A minibinder against a metal-sensing transcriptional repressor

The target is a metal-sensing transcriptional repressor from Nocardioides.

Target sequence: MELQSEDISAVILRMKRAHGHLASVISMLETGVDDESALTQLAAVNKAISRSGYALVFHALHVRSGDPVVDTDELKRIEKLFLSLA

Starting binder, the first template: SPEEKEKRAIKKRILRGIYAKAEKYKREFEAKYADLAANDPSEQGQKFMEILAGDIGDSEELMAAVQDALDYLDALD

In silico complex, binder last:
Amino acid sequence: MELQSEDISAVILRMKRAHGHLASVISMLETGVDDESALTQLAAVNKAISRSGYALVFHALHVRSGDPVVDTDELKRIEKLFLSLA
Amino acid sequence: SPEEKEKRAIKKRILRGIYAKAEKYKREFEAKYADLAANDPSEQGQKFMEILAGDIGDSEELMAAVQDALDYLDALD
């Protein structure tokens, strides 16, 4: 049915959403709004970006696809990358 | 095969980690949403609430897809 989170298009959409959120925070700073408010939203942006990265890691695992078999060494490298997003 | 079983084990470990992170971030987005709803009636606060609602939904979709993938891999074992 839906593999939305596995599809690269879904990953890109999530990244675009995070990008728009960051643009809003930049606009707040350009207009001189309260620093605490901007930092609060920037913290949310960081988490949205990290989640986009987790979606990309999920895509890279090729759980259901008939794409090239990812070997064990590559999977361990992907795991290290996942941990670096933490 | 033993090699395929090892690959599935590594994938499941990573997927469980992704699920845990998505769930944690969902809780944090929900908390920020609730705080804005209670404390910031401004147009900017409403804009960020809409953005956070999208983040909550995205987290839920990722969690569901990851769980489906875990179930699939479990069925192969």
């Amino acid at each position: 049915m839906e593999l939305q989170s596995e599809d690269i298009s879904a990953v890109i959409l999530r990244m675009k959403r995070a990008h728009g959120h960051l643009a809003s925070v930049i606009s707040m700073l350009e207009t001189g709004v309260d620093d605490e408010s901007a930092l609060t939203q920037l913290a949310a942006v960081n988490k949205a970006i990290s989640r986009s990265g987790y979606a990309l890691v999920f895509h890279a695992l090729h759980v259901r696809s008939g794409d090239p078999v990812v070997d064990t060494d590559e999977l361990k490298r992907i795991e290290k990358l996942f941990l670096s997003l933490a | 095969s033993p090699e395929e079983k090892e690959k599935r084990a590594i994938k499941k470990r990573i997927l469980r980690g992704i699920y845990a992170k998505a769930e944690k971030y969902k809780r944090e987005f929900e908390a920020k949403y609730a705080d804005l709803a209670a404390n910031d009636p401004s147009e900017q606060g409403q804009k960020f609430m809409e953005i956070l609602a999208g983040d909550i939904g995205d987290s839920e979709e990722l969690m569901a897809a990851v769980q489906d993938a875990l179930d699939y891999l479990d069925a192969l074992d």

Every structure and every effect on binding here is a computational prediction, not a measurement.

The first mutant swaps E to F at position 6 and F to M at position 48, and predicted binding is unchanged. Either residue at 6 rests on target T72. Methionine keeps target Q41 but gives up H21, S24 and M28, so the ring's broad coverage appears dispensable.

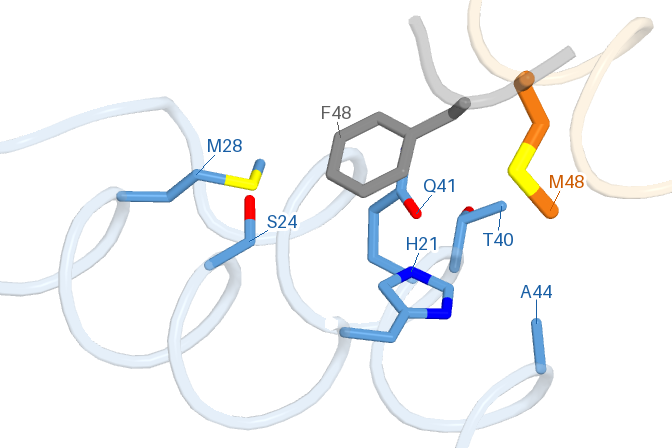
F to M at position 48 (old side chain gray, new orange), with target H21, S24, M28 and Q41 in blue. These views use one predicted model apiece and draw its polar contacts as dashes; a bond that most other predictions lack is treated as absent in the text.

With E to M at position 6 and K to A at position 21, the mutant scores level with the template. Binder M6 only grazes target T72. Alanine still meets target Y54, suggesting that this contact needs neither lysine's length nor its charge.

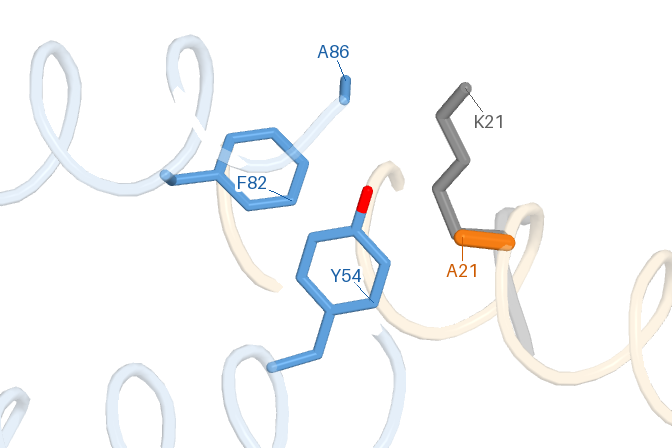
K to A at position 21, with target Y54 and F82.

Pairing R to M at position 13 with K to A at position 21 leaves predicted affinity about the same. The salt bridge from binder R13 to target E79 disappears, while binder Y25 gains a hydrogen bond to target S50 and contact with R51, which may compensate.

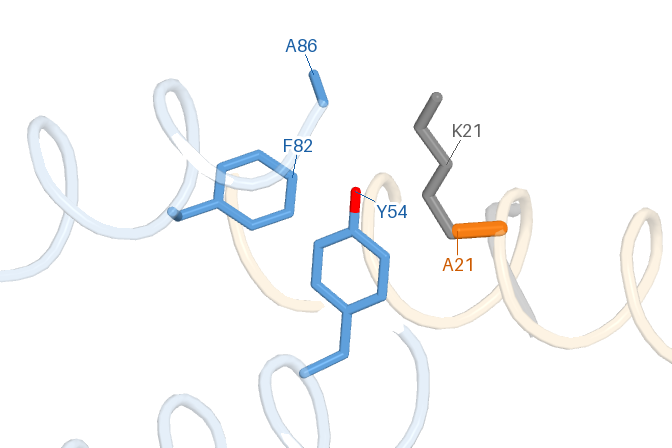
K to A at position 21, near target Y54, F82 and A86.

Swapping K to L at position 32 and G to E at position 54 is computed to be favorable, and this mutant becomes the template. Residue 32 shifts from target A44 to T40, while residue 54 stays at the fringe of target R17. A more negative binder may suit this basic stretch of the target, but the contacts offer no clear explanation, and neither swap is tested alone.

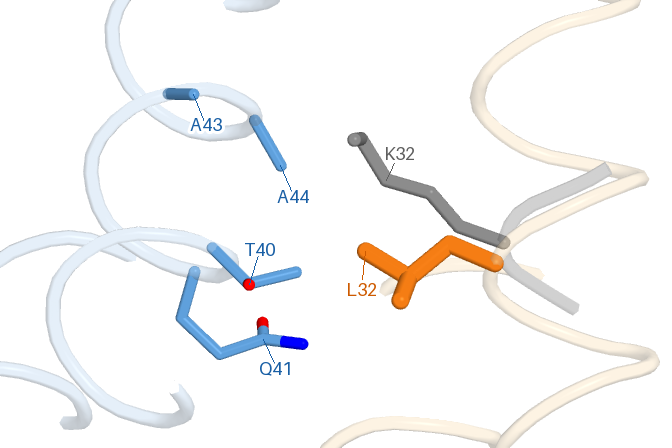
K to L at position 32, with target T40 and A44.

Against this new template, K to L at position 47 with D to M at position 68 leaves predicted binding unchanged. Residue 47 only brushes target S24 in either form. Binder M68 loses the backbone hydrogen bond to target R64 at no evident cost.

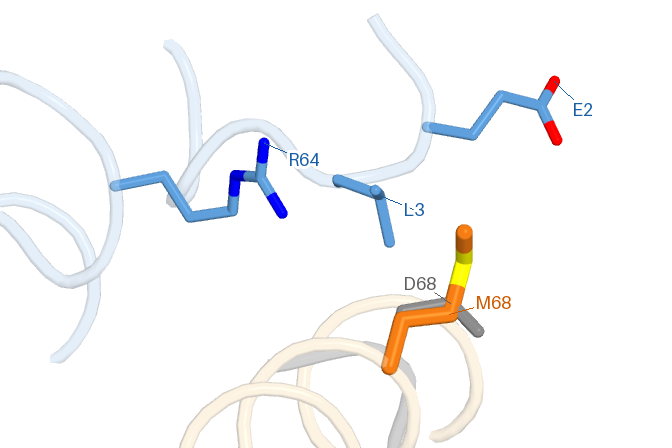
D to M at position 68, with target L3 and R64.

A mutant with K to L at position 11 and R to K at position 13 is predicted to bind more weakly and is dropped. Binder K13 preserves the salt bridge to target E79. Leucine lies against target L61, P68 and L75, but its side chain cannot donate lysine's hydrogen bond to the L61 backbone. That loss is a possible cause, though the swaps are not separated.

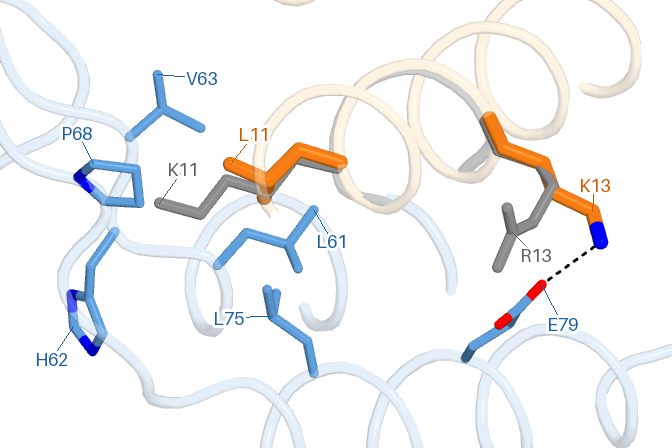
K to L at position 11 and R to K at position 13, with target L61, P68, L75 and E79.

E to H at position 6 with D to E at position 68 is computed to be neutral. Residue 6 remains marginal beside target T72, and residue 68 trades its hydrogen bond to target R64 for glancing contact with L3 and R64.

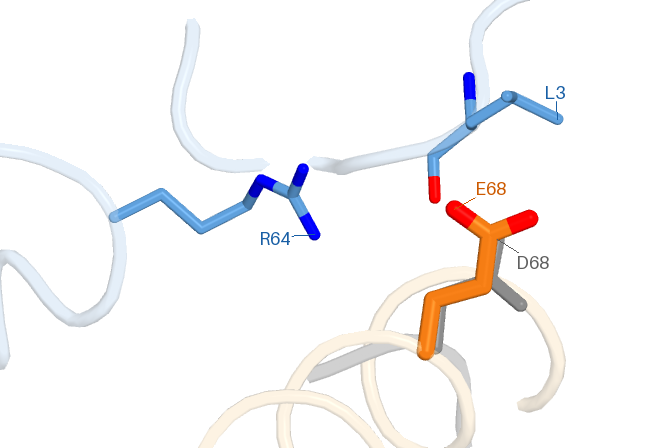
D to E at position 68, beside target L3 and R64.

After R to W at position 13 and L to V at position 73, predicted affinity holds steady. Tryptophan spreads over target E79, F82 and L83 in place of the salt bridge, while the shorter valine withdraws from target V63. Binder K11 loses its hydrogen bond to target L61 here too, so that bond is either dispensable or offset by the new contacts.

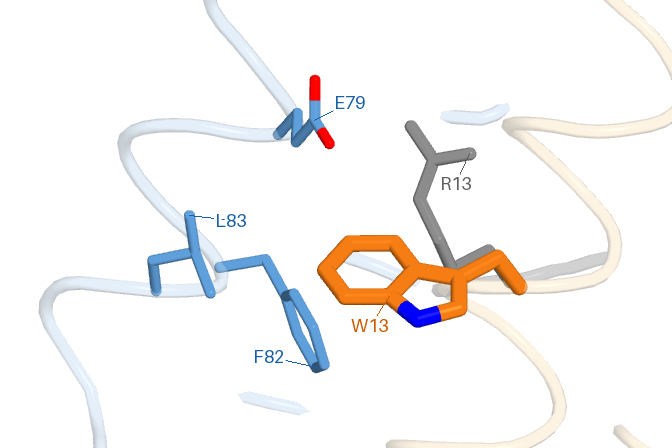
R to W at position 13, with target E79, F82 and L83.

Combining F to D at position 29 with D to E at position 68 improves predicted binding, and both swaps join the template. Binder F29 lies against target A44, K47 and A48, whereas aspartate forms a salt bridge with K47. Binder F48 shifts toward target T40 and A44, and residue 68 loses its hydrogen bond to target R64. Since E68 brings no gain in its earlier pairing, the new charge pair is a plausible but unproven explanation.

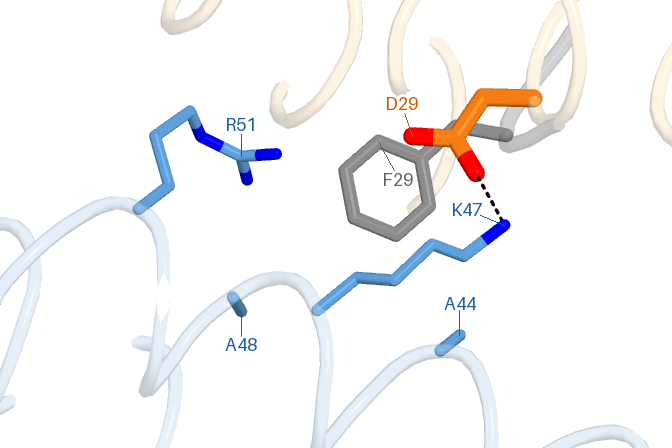
F to D at position 29, with target A44, K47 and A48.

Y to F at position 25 with I to T at position 51 scores alongside the updated template. Phenylalanine loses the hydrogen bond to target Y54 but still covers K47, S50 and Y54, so the hydroxyl seems optional. Threonine maintains contact with target H21.

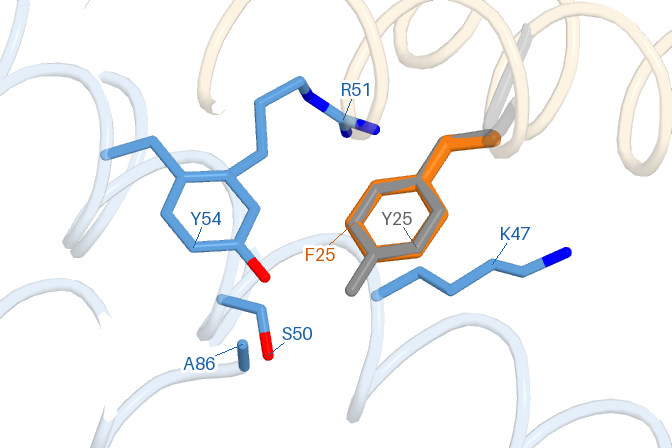
Y to F at position 25, with target K47, S50 and Y54.

With I to T at position 10 and I to H at position 51, predicted binding is unchanged. The smaller threonine keeps target L75 but loses K76, and histidine sits against target H21. Binder D58 gains a salt bridge to target R51, perhaps balancing the loss.

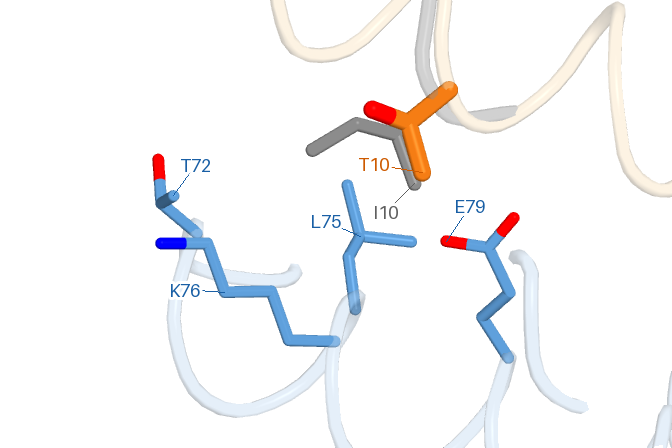
I to T at position 10, with target L75 and K76.

Swapping G to S at position 17 and L to Q at position 32 makes no appreciable difference to predicted affinity. Serine reaches target F82, which glycine hardly meets, while glutamine loosens contact with target T40. Leucine's packing there thus seems inessential.

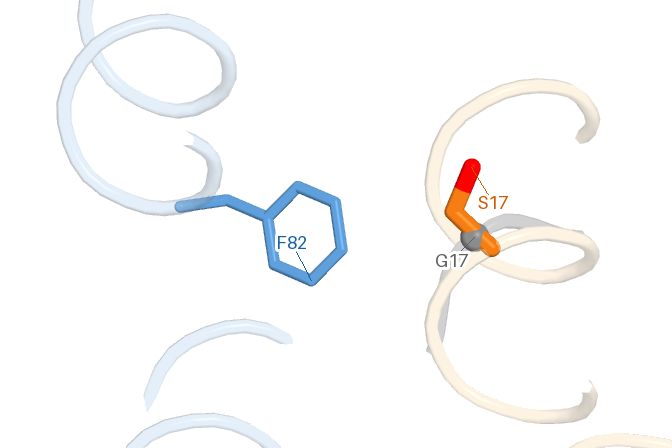
G to S at position 17, beside target F82.

I to V at position 18 with I to W at position 51 is computed to be neutral. Valine, one carbon smaller, retains target Y54 and F82 but no longer reaches V57 or F58. Tryptophan covers target G20 as well as H21, and binder E54 pairs with target R17, so gains may mask a loss.

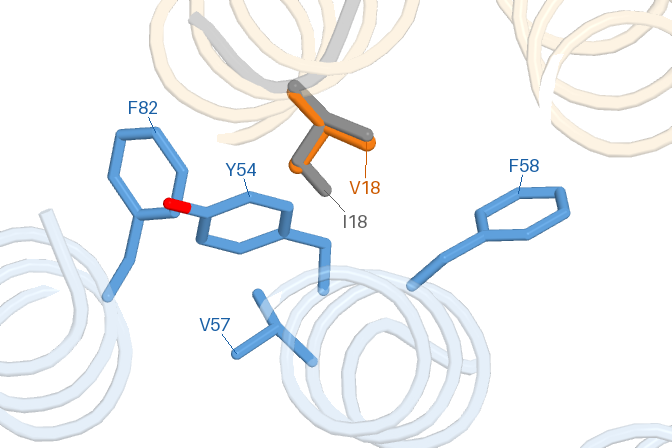
I to V at position 18, with target Y54, V57, F58 and F82.

The mutant carrying I to K at position 51 and L to M at position 52 scores about the same as the template. Methionine settles against target A44. Lysine meets target H21 like every residue tried at 51, which suggests little chemical selectivity there.

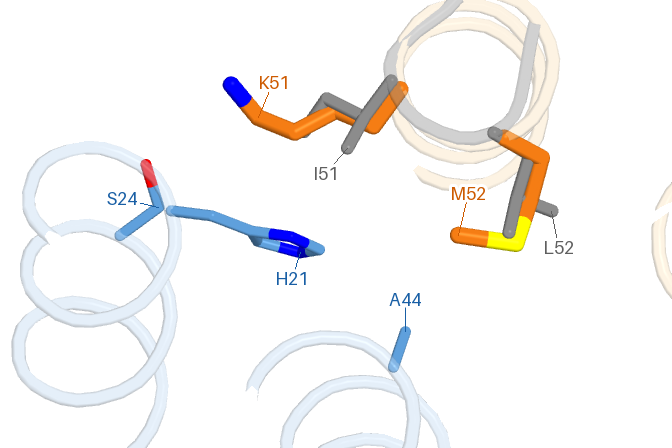
I to K at position 51 and L to M at position 52, with target H21 and A44.

D to E at position 58 with L to K at position 73 leaves predicted binding unchanged. The longer glutamate forms salt bridges with target R14, R17 and R51, where aspartate bridges only to R17. Meanwhile binder K73 and Y72 come away from target V63, and binder K11 loses its hydrogen bond, so opposing effects may cancel.

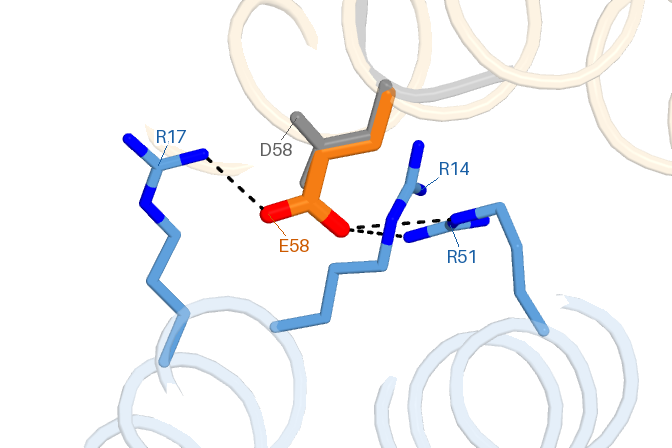
D to E at position 58, among target R14, R17 and R51.

With I to Y at position 18 and A to I at position 69, predicted affinity is far lower. Tyrosine keeps target Y54, F58 and F82 but loses V57, while isoleucine adds target L3 to F58 and V63. Binder L62 also moves off target A55. Both swaps add bulk around target F58, so crowding is a reasonable inference, though either could be responsible.

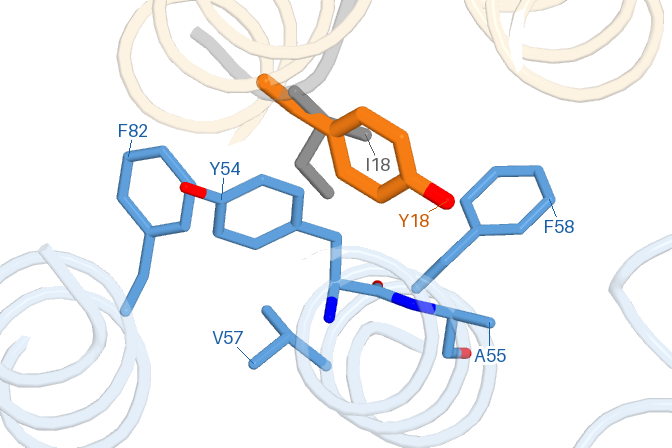
I to Y at position 18, with target Y54, V57, F58 and F82.

I to K at position 14 with I to H at position 51 scores far below the template. Lysine gains a salt bridge to target E79 but abandons L61, and binder K7 and I10 lose packing against target D71, L75 and K76. Histidine still meets target H21 and is tolerated in an earlier mutant. The likelier cause is therefore a charge at position 14, where the target's leucine would suit a nonpolar partner.

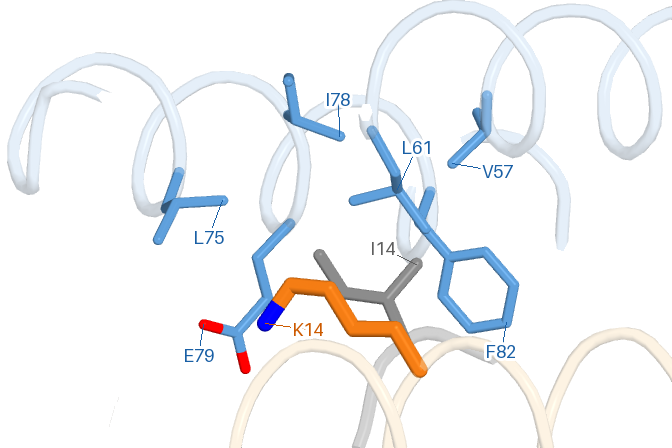
I to K at position 14, with target L61, L75 and E79.

Y to L at position 25 with D to S at position 29 has no clear effect on predicted binding. Leucine lies on target K47, R51 and Y54, so an aromatic ring seems unnecessary. Serine gives up the salt bridge to target K47 as binder E28 closes against that lysine. The earlier gain may therefore depend on something besides that bridge, such as removing phenylalanine.

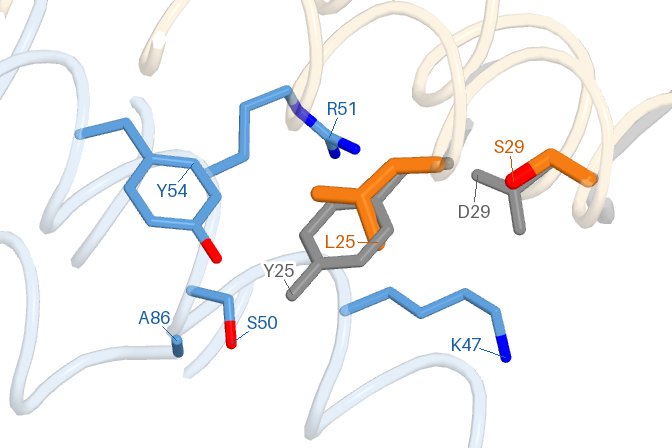
Y to L at position 25 and D to S at position 29, with target K47, R51 and Y54.

Swapping L to E at position 32 and E to D at position 68 is computed to be neutral. Binder E32 only skims target T40, and residue 68 exchanges a faint contact with target L3 for one with R64. Neither position appears to need its particular side chain.

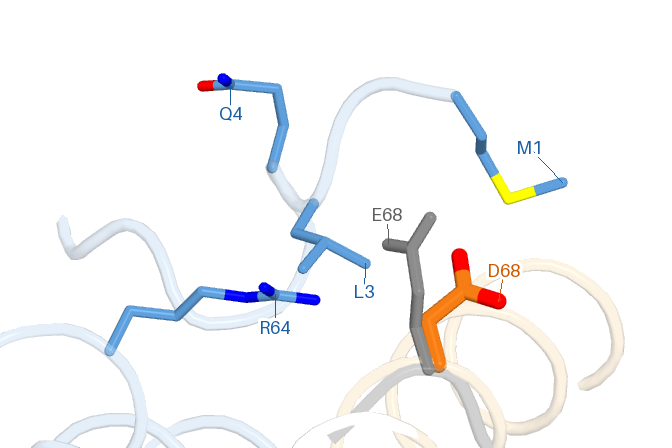
E to D at position 68, with target L3 and R64.

The best design overall is predicted to bind more tightly than the start, and its interface is modelled with confidence. It carries F to D at position 29, K to L at position 32, G to E at position 54 and D to E at position 68.

Final sequence: SPEEKEKRAIKKRILRGIYAKAEKYKREDEALYADLAANDPSEQGQKFMEILAEDIGDSEELMAAVQEALDYLDALD

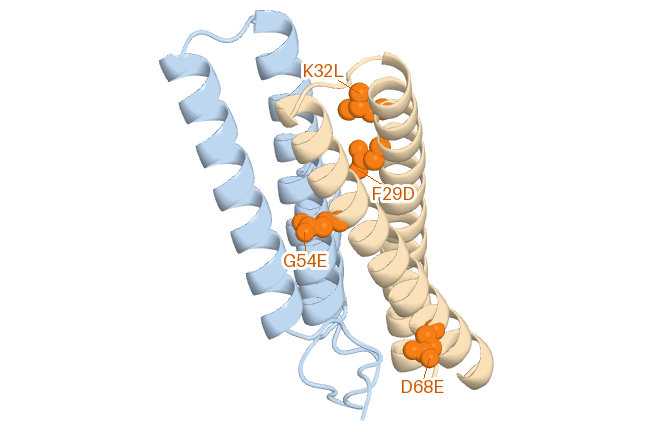
The final complex, with the target pale blue, the binder pale orange and the changed side chains as orange spheres.

The predictions favor a closely fitted nonpolar patch in which binder I14, L15, I18, A65, V66 and A69 meet the target surface around Y54, V57, F58, L61 and F82. Aliphatic side chains of modest size at 14 and 18 and a small one at 69 are the safest choices. The largest predicted losses accompany lysine at 14, despite its new salt bridge, and added bulk at 18 and 69 together. Leucine at 11 combined with lysine at 13 is also best avoided.

Facing target R14, R17, K47 and R51, the predictions favor an acidic or polar surface, supplied by binder E28, D29, E54, D55, D58 and S59. Aspartate or serine serves at position 29, and tyrosine, phenylalanine or leucine at 25. Binder positions 6 and 51 accept varied chemistry, as does 32 among leucine, glutamine and glutamate, and extra contacts alone are a poor guide to higher predicted affinity.